The target is a GNAT family N-acetyltransferase from unclassified Brevundimonas; the sequence used here may be one domain of the full protein. The binder is a minibinder of 68 residues. Every structure and every outcome described below comes from a model's prediction, not from an experiment.

Target sequence: MSPVIETDRLILRPVAVGDYEDLCALLADPGFFRHIFPQALNAEEAWFRLLRDIGHWQVMGYGNWTIRTRDDGRYVGSVGLLNYHRIVEPAFDAPEIGWGLSPVFQGKGMAFEAAAAVVAWAEQHLKADRLVCMISPDNAPSLALAGRLGFAPYADTTYKGDAVILLERLSHEGLGNVAGH

Starting binder sequence: MMSERLRRVYEKLDERGRRAFLRVVERYRRNSKFSGEKPQRAFEIALAYYLKNMRGLKEEDLQEALRS

Predicted structure:
């Protein structure tokens, strides 16, 4: 069965080769990359990210979804469940969620709509008791969104030389379930 | 250490919310090095939204915690 997810305004499909041109345009958009990367990513770098994420679906059975509007198929961005084998302390050892939206679609509640749907999908299709995410301390909107999705901060650390906040969400309020109390 | 804003938020939570608050604070402190103003602010934002959406903190109290 296709892992396609529909929401009120959005359709989420596993990333595919046909998304390449839209991905290139997003990664080159100053409104997007300047807040995430030191420079625009070029077409070669976009291609390797695309191949990685297509292969991720094949290997894991979950991965990065492309987000499009239901009404007219416009490219919104991406949201994903990821296992990138990141090297970071303390332990970051559960499926990771991440999202990135085109500037045109930011501020409309679409990141939450998409990410909430992926969290629900993960609870139904994965046996993981925990999800994690990694967010720059400079990214207040994403920190707020993570909190709205039920992620609590558990560490301030560095990843590849950059400061990051690590956050975790326990399935079914896992603290209560795990403690049995 | 818990900021004055977060302490006031803690006082608005019921018993389950307070246990969750303390567990998150304790876990975060164990896993974090000395942090400056920016990581502290990031922690406050994430915790306040988590408490609002998972532990019954009211929107009014969230906005007060984050206002200054």
């Amino acid at each position: 069965m296709s892992p396609v997810i529909e929401t009120d305004r959005l359709i989420l499909r596993p990333v595919a080769v046909g998304d390449y041109e839209d991905l290139c345009a997003l990664l080159a958009d100053p409104g997007f990359f300047r807040h995430i990367f030191p420079q625009a990513l070029n077409a070669e770098e976009a291609w390797f990210r695309l191949l990685r994420d297509i292969g991720h679906w094949q290997v894991m059975g979950y991965g990065n979804w492309t987000i499009r509007t239901r009404d007219d198929g416009r490219y919104v961005g991406s949201v994903g469940l990821l296992n990138y084998h990141r090297i970071v302390e303390p332990a970051f050892d559960a499926p990771e969620i991440g999202w990135g939206l085109s500037p045109v679609f930011q501020g409309k509640g679409m990141a939450f709509e998409a990410a909430a749907a992926v969290v629900a999908w993960a609870e139904q299709h994965l046996k993981a008791d925990r999800l994690v995410c990694m967010i720059s301390p400079d990214n207040a909107p994403s920190l707020a969104l993570a909190g709205r999705l039920g992620f609590a901060p558990y560490a301030d650390t560095t990843y590849k030389g950059d400061a990051v906040i690590l956050l975790e969400r326990l399935s079914h309020e896992g603290l209560g379930n795990v403690a049995g109390h | 250490m818990m900021s004055e804003r977060l302490r006031r938020v803690y006082e608005k939570l019921d018993e389950r919310g307070r246990r969750a608050f303390l567990r998150v604070v304790e876990r975060y402190r164990r896993n974090s090095k000395f942090s400056g103003e920016k990581p502290q602010r990031a922690f406050e934002i994430a915790l306040a939204y988590y408490l609002k959406n998972m532990r019954g903190l009211k929107e009014e109290d969230l906005q007060e915690a984050l206002r200054s």

The starting design sits on the target mainly through its second and third helices. From helix 2, the binder's Val24 and Tyr28 lie against a target strand running from Ala152 to Asp156. Nearby, Arg27 forms a salt bridge with the target's Glu168, although target Arg130 places a like charge close by. Asn31 hydrogen-bonds to the backbone of target Tyr154. In the loop that follows, Ser32 hydrogen-bonds to the backbone of target Asp156.

Helix 3 supplies much of the rest. Its Lys38 pairs with target Asp138, while Ala42, Ile45 and Ala46 cover a nonpolar patch that includes target Ala140, Leu143 and Ile165. Phe43 rests on target Pro153. Farther along, Tyr49 and Tyr50 reach target residues Ala144 to Ala152, and Asn53 lies against target Arg148. This design is the first parent.

## Candidate 1: Tyr50 to Leu

The single substitution is Tyr50 to Leu, in helix 3. In the parent, Tyr50 packs against the target's Gly150, Phe151 and Ala152.

Predicted affinity for the target after Tyr50 to Leu: greatly reduced. The parent stands. The model does not settle on a placement it trusts, so no new contacts can be read. Leucine is nonpolar but lacks an aromatic ring, and the loss of that ring beside Phe151 is a plausible reason.

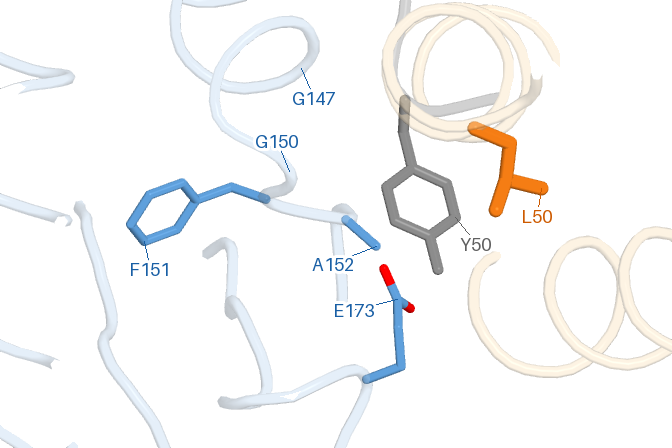
Binder Tyr50 (gray) and its replacement Leu (orange), with the variant laid onto the earlier design's pose near target Gly150, Phe151 and Ala152 (blue). Each close-up shows one of several predicted models, with close polar atoms joined by dashes; the discussion ignores those that don't recur across predictions.

## Candidate 2: positions 28, 43, 46 and 49

Four substitutions arrive together: Tyr28 to Glu, Phe43 to Gln, Ala46 to Asn and Tyr49 to Trp. In the parent, Tyr28 packs on target residues Pro153 to Asp156, and Phe43 on target Pro153. Ala46 touches target Leu143 and Pro153, and Tyr49 covers target Ala144, Gly147 and Arg148.

The four-substitution variant is predicted to lose much of its affinity for the target, and the parent is kept. Its interface cannot be modelled with confidence. One likely contributor is Glu28, which would bring a negative charge toward target Asp156, but the four changes cannot be separated.

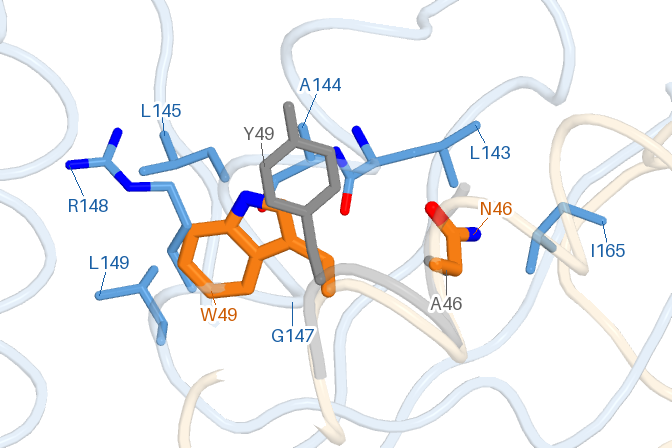
Binder Tyr49 to Trp and Ala46 to Asn, with the variant laid onto the earlier design's pose near target Leu143, Ala144, Gly147 and Arg148.

## Candidate 3: positions 23, 28, 53 and 55

This candidate combines Arg23 to Trp, Tyr28 to Val, Asn53 to Asp and Arg55 to His. Tyr28 makes the broad contact already described, and Asn53 packs on target Arg148. Arg23 and Arg55 only graze the target, at Leu175 and Glu173 respectively.

Scoring the combination suggests much poorer binding to the target, so the parent is unchanged. Again the model offers no dependable placement. Valine is smaller than tyrosine and has no ring, so weaker cover over Pro153 to Asp156 may contribute, though no substitution is tested alone here.

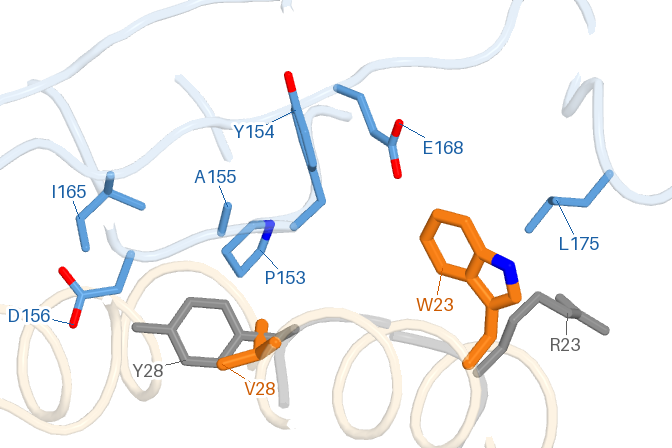
Binder Arg23 to Trp and Tyr28 to Val, with the variant laid onto the earlier design's pose near target Pro153, Tyr154, Asp156 and Leu175.

## Candidate 4: Pro39 to Tyr with Tyr50 to Ile

Two helix 3 residues change: Pro39 to Tyr and Tyr50 to Ile. Pro39 packs on target Asp156 in the parent, and Tyr50 on target Gly150, Phe151 and Ala152.

Predicted affinity for the target after this pair: greatly reduced. The parent is retained. The binder shifts in the model. Tyr39 finds target Pro137 and Ile165, but Ile50 holds no steady contact, and Asn53 loses target Arg148. The missing aromatic contact at position 50 may outweigh what Tyr39 gains, although the pair is not separated here.

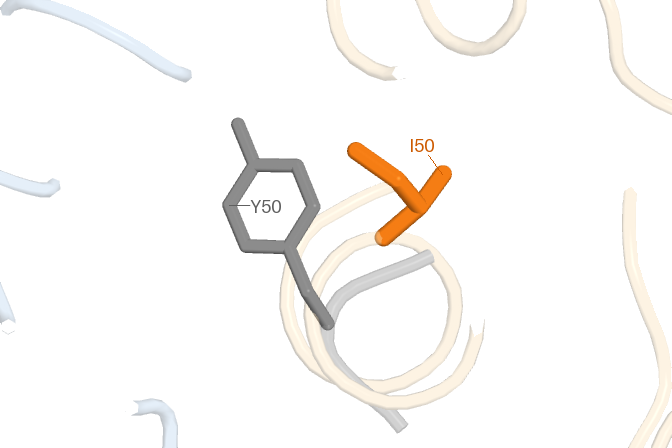
Binder Tyr50 to Ile, with the old binder laid onto the new pose and no target residue close enough to be drawn.

## Candidate 5: Pro39 to Phe

Here Pro39 to Phe stands alone. The parent's Pro39, at the start of helix 3, touches target Asp156.

The Pro39 to Phe variant is predicted to gain affinity for the target, and it becomes the new parent. Phe39 packs on target Pro137 and Ala163. Around it, Tyr28 and Ser32 now hydrogen-bond to Asp156, and so does the backbone of Lys33. Ser32 gives up its bond to the Asp156 backbone and its packing there, while Lys38 loses its packing on target Asp138. A larger nonpolar side chain against nonpolar target residues is the likely benefit.

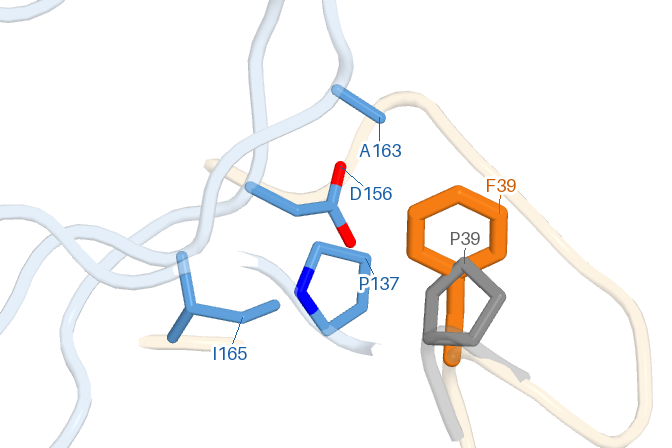
Binder Pro39 to Phe beside target Pro137, Asp156, Ala163 and Ile165.

## Candidate 6: Phe43 to Leu with Leu47 to Glu

The substitutions are Phe43 to Leu and Leu47 to Glu, both in helix 3. In the parent, Phe43 packs on target Pro153, which Leu47 only brushes.

Scoring the pair suggests much poorer binding to the target, and the parent remains in place. No reliable interface emerges from the model. Glu47 would put a charge beside nonpolar Pro153, and Leu43 removes an aromatic ring; either could matter, and the pair does not show which.

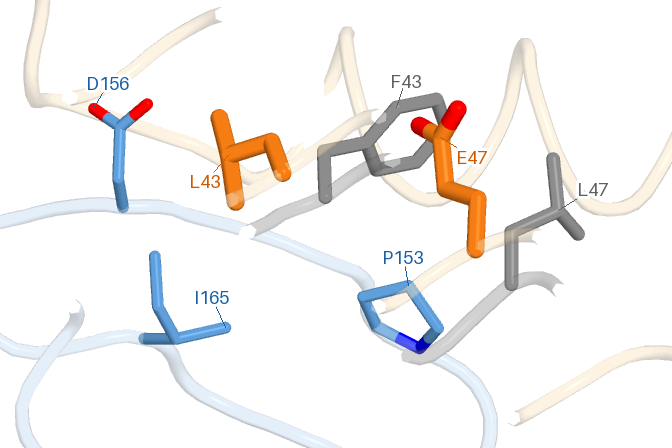
Binder Phe43 to Leu and Leu47 to Glu, with the variant laid onto the earlier design's pose near target Pro153, Asp156 and Ile165.

## Candidate 7: positions 27, 31, 45 and 50

The four substitutions are Arg27 to Phe, Asn31 to His, Ile45 to Tyr and Tyr50 to Met. In the parent, Arg27 holds its salt bridge with target Glu168, and Asn31 bonds to the backbone of Tyr154 while packing on Pro90 and Ala155. Ile45 fills the patch formed by target Ala140, Leu143 and Ala144, and Tyr50 keeps its usual contacts.

Predicted affinity for the target after these four: greatly reduced. The parent carries on. The model gives no trustworthy view of the new side chains. Phe27 cannot pair with Glu168, and Met50 lacks an aromatic ring, so several losses may combine.

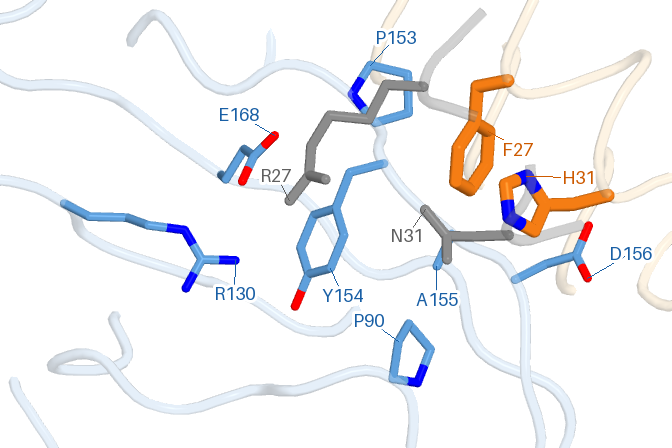
Binder Arg27 to Phe and Asn31 to His, with the variant laid onto the earlier design's pose near target Pro90, Arg130, Tyr154 and Glu168.

## Candidate 8: Asn53 to Glu with Arg55 to Tyr

Toward the end of helix 3, Asn53 becomes Glu and Arg55 becomes Tyr. Asn53 packs on target Arg148; Arg55 has no steady contact in this parent.

The double variant is predicted to gain affinity for the target and becomes the new parent. Glu53 still packs on Arg148, and Tyr55 lightly meets target Leu175 and Ala179. Arg23 also packs on target Val178, and Met54 on target Gly150. A negative side chain beside positive Arg148 is a reasonable explanation, but the share due to Tyr55 is unknown.

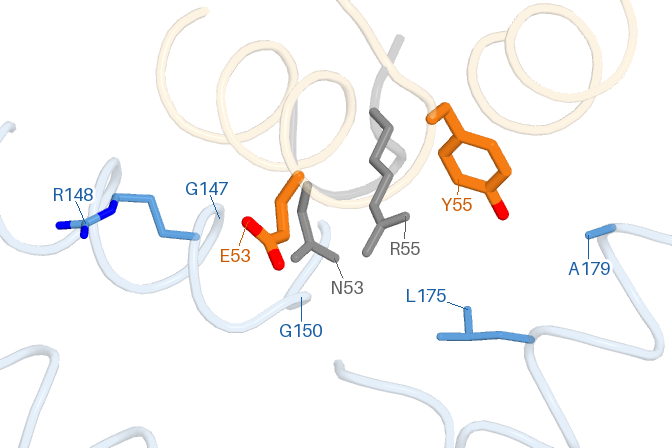
Binder Asn53 to Glu and Arg55 to Tyr near target Arg148, Gly150, Leu175 and Ala179.

## Candidate 9: Asn31 to Met with Ala42 to Gln

This pair is Asn31 to Met in helix 2 and Ala42 to Gln in helix 3. Asn31 packs on target Pro90 and Ala155 and bonds to the backbone of Tyr154. Ala42 packs on target Pro137 and Ile165.

Scoring the pair suggests much poorer binding to the target, and the parent is unaltered. Met31 packs on Pro90 and Tyr154 without the hydrogen bond, while Gln42 touches Pro137 and Leu143 but not Ile165. Phe34 gains target Thr158. Against that, Lys33 loses its hydrogen bond to Thr157, Lys38 its packing on Pro137, and Ile45 its contact with Leu143. Methionine's inability to replace asparagine's polar contact is one likely factor.

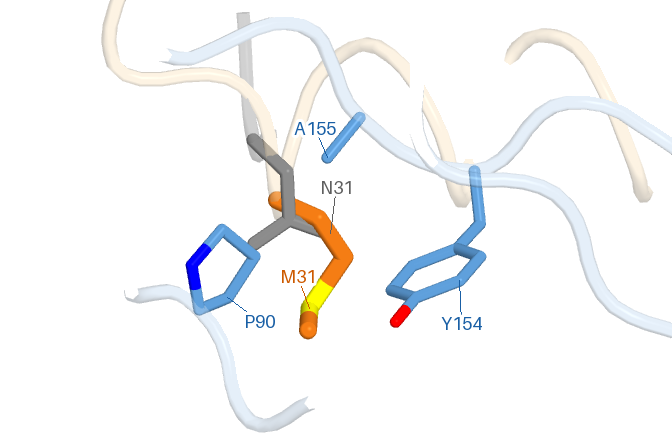
Binder Asn31 to Met beside target Pro90, Tyr154 and Ala155.

## Candidate 10: positions 28, 38, 43 and 55

The substitutions are Tyr28 to Gln, Lys38 to Arg, Phe43 to Tyr and Tyr55 to Phe. Tyr28 packs on target residues Pro153 to Asp156 and hydrogen-bonds to Asp156. Lys38 packs on Pro137 and pairs with Asp138, Phe43 packs on Pro153, and Tyr55 lightly touches Leu175 and Ala179.

Predicted affinity for the target after these four: reduced. The parent holds. Arg38 and Tyr43 keep the contacts of the residues they replace. Gln28, however, only skims Pro153 and Tyr154, Phe55 has no steady contact, and Met54 loses Gly150. The loss of the ring at position 28 is the most visible change, though not an isolated one.

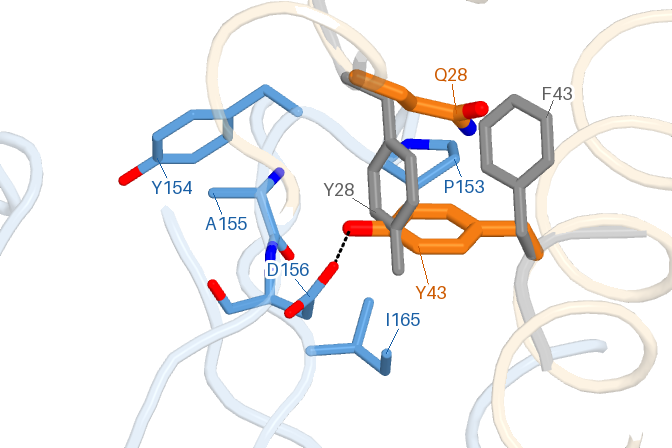
Binder Tyr28 to Gln and Phe43 to Tyr near target Pro153, Tyr154, Ala155 and Asp156.

## Candidate 11: positions 27, 31, 34 and 50

This set is Arg27 to Phe, Asn31 to Tyr, Phe34 to Tyr and Tyr50 to Gln. Arg27, Asn31 and Tyr50 have the roles described earlier. Phe34, in the loop, packs on target Asp156, Thr157 and Ala163, and its backbone hydrogen-bonds to Asp156.

The four-substitution variant is predicted to lose much of its affinity for the target, leaving the parent as it was. Its contacts cannot be modelled reliably. Gln50 replaces an aromatic ring with a polar chain and Phe27 removes a charge, so either may contribute.

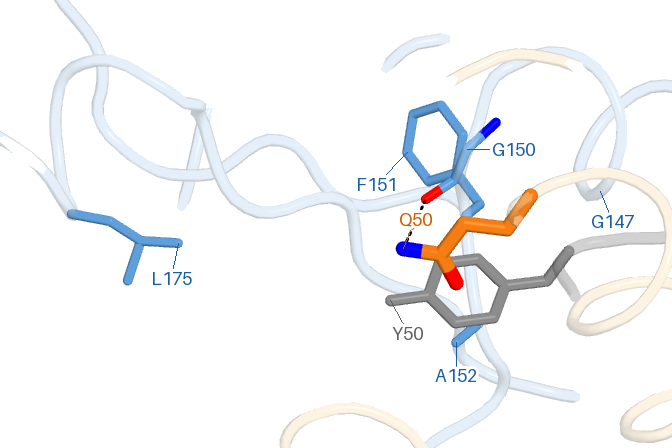
Binder Tyr50 to Gln near target Gly147, Gly150, Phe151 and Ala152.

## Candidate 12: positions 14, 21, 48 and 50

Asp14 becomes Ser, Phe21 becomes Leu, Ala48 becomes Leu and Tyr50 becomes Phe. The first three have no steady target contact in the parent; Tyr50 packs on target Gly150, Phe151 and Ala152.

Scoring the set suggests better binding to the target, and it becomes the new parent. Phe50 keeps all three contacts and adds target Glu173. Arg16 now bonds to the backbone of target Gly174, Arg23 forms a salt bridge with Glu173 while leaving Val178, and the backbones of Asn31 and target Asp156 hydrogen-bond. Phe50 retains the aromatic ring, which fits the result, but the contacts do not reveal what the other three contribute.

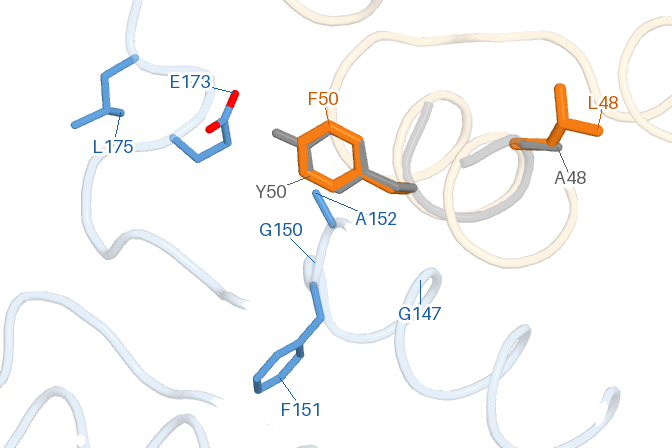
Binder Tyr50 to Phe and Ala48 to Leu near target Gly150, Phe151, Ala152 and Glu173.

## Candidate 13: positions 16, 27, 34 and 46

Arg16 to Lys, Arg27 to Gln, Phe34 to Leu and Ala46 to Pro come together. Arg16 bonds to the Gly174 backbone, and Arg27 pairs with Glu168. Phe34 packs on Asp156, Thr157 and Ala163, and Ala46 on Leu143 and Pro153, all on the target.

Predicted affinity for the target after these four: about unchanged. The parent is kept. Lys16 has no steady contact, and Gln27 retains only Tyr154. Leu34 keeps its backbone bond and most of its packing, while Pro46 adds target Leu167. Lys33 loses Thr157 and Ile45 loses Ala140. Gln27 gives up the salt bridge but also removes the like charge near Arg130, which may partly balance out.

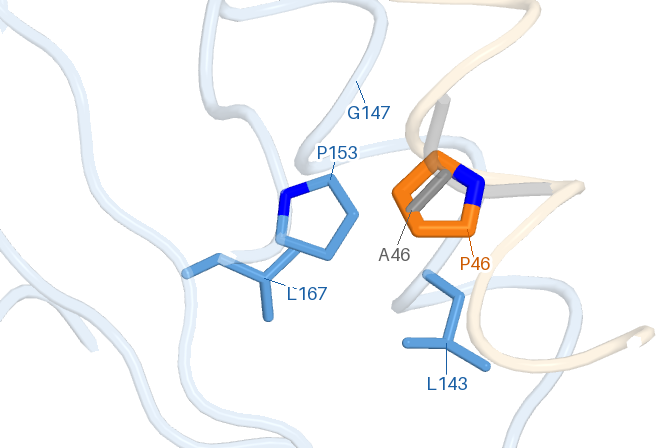
Binder Ala46 to Pro near target Leu143, Gly147, Pro153 and Leu167.

## Candidate 14: Arg16 to Gln

Only Arg16 changes, to Gln. In the parent it hydrogen-bonds to the backbone of target Gly174.

The Arg16 to Gln variant is predicted to keep roughly the affinity of the parent, which stays in place. Gln16 makes no steady contact. The lost hydrogen bond therefore probably contributes little in the model.

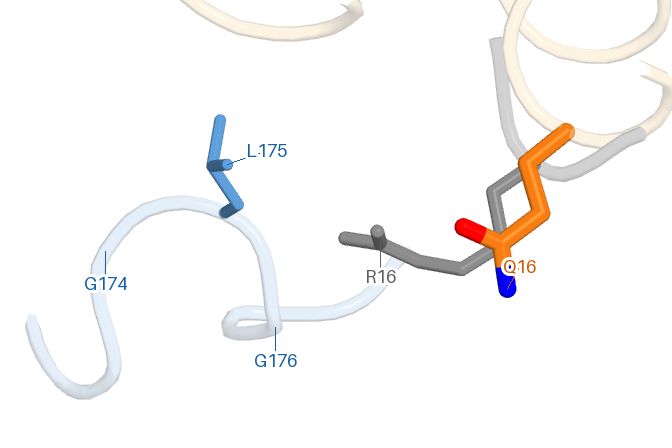
Binder Arg16 to Gln near target Gly174, Leu175 and Gly176.

## Candidate 15: positions 20, 34, 42 and 47

The substitutions are Ala20 to Glu, Phe34 to Met, Ala42 to Val and Leu47 to His. Ala20 grazes target Glu173 and Leu47 grazes Pro153. Phe34 has its loop contacts, and Ala42 packs on Pro137 and Ile165.

Scoring the set suggests much poorer binding to the target, and the parent is not replaced. Met34 keeps every contact of Phe34, and His47 packs on Pro153. Val42 trades Ile165 for Leu143, and Glu20 barely reaches Leu175. Elsewhere, Arg16 loses Gly174, Arg23 its salt bridge with Glu173, and Val24 its packing on Pro153. A new negative charge at position 20, near Glu173, may be unfavorable, but the set does not isolate it.

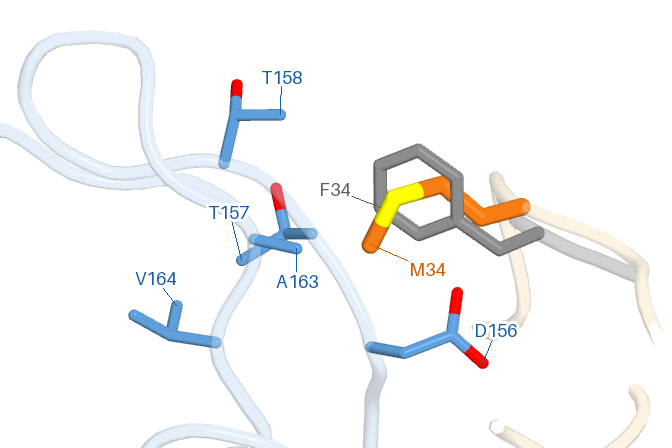
Binder Phe34 to Met near target Asp156, Thr157, Thr158 and Ala163.

## The final design

The best design is the parent established by candidate 12. It carries Pro39 to Phe, Asn53 to Glu, Arg55 to Tyr, Asp14 to Ser, Phe21 to Leu, Ala48 to Leu and Tyr50 to Phe. Its predicted affinity is far better than that of the starting design, and its interface is modelled with confidence. In this complex, Tyr55 hydrogen-bonds to target Glu173 and to the Gly174 backbone.

Final binder sequence: MMSERLRRVYEKLSERGRRALLRVVERYRRNSKFSGEKFQRAFEIALLYFLKEMYGLKEEDLQEALRS

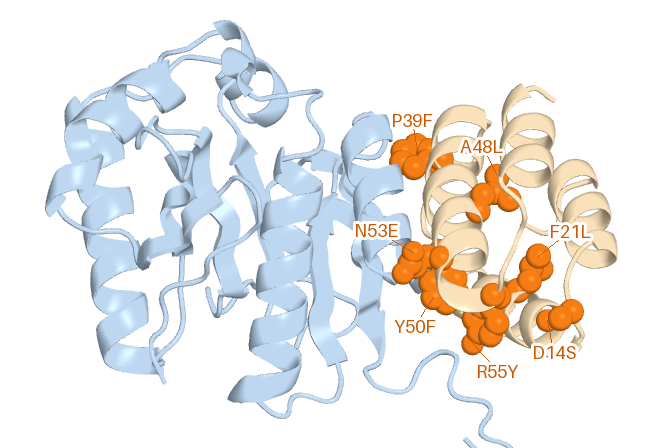
The whole final complex, with the target pale blue, the binder pale orange and the side chains that differ from the start shown as orange spheres.

## What this target wants from a binder

The predictions favor an aromatic residue at position 50, against target Gly150 to Ala152. Tyrosine and phenylalanine both appear in favored designs; leucine fails alone, and isoleucine, methionine and glutamine fail in company. Position 39 favors phenylalanine, the clearest single gain, against target Pro137 and Ala163.

Tyr28, Asn31 and Phe43 are best kept: every set that replaces one of them scores worse, although none tests it alone. The same caution applies to small Ala42, beside target Pro137 and Ile165, and to nonpolar Ile45 and Leu47.

Charge should complement the target. Lys38 faces Asp138, Arg23 can pair with Glu173, and Glu53 suits Arg148, though its gain comes together with Tyr55. Added acids near Asp156 or Glu173 look risky. Arg16 appears dispensable, and Arg27 seems to tolerate glutamine, whereas phenylalanine there occurs only in failing sets.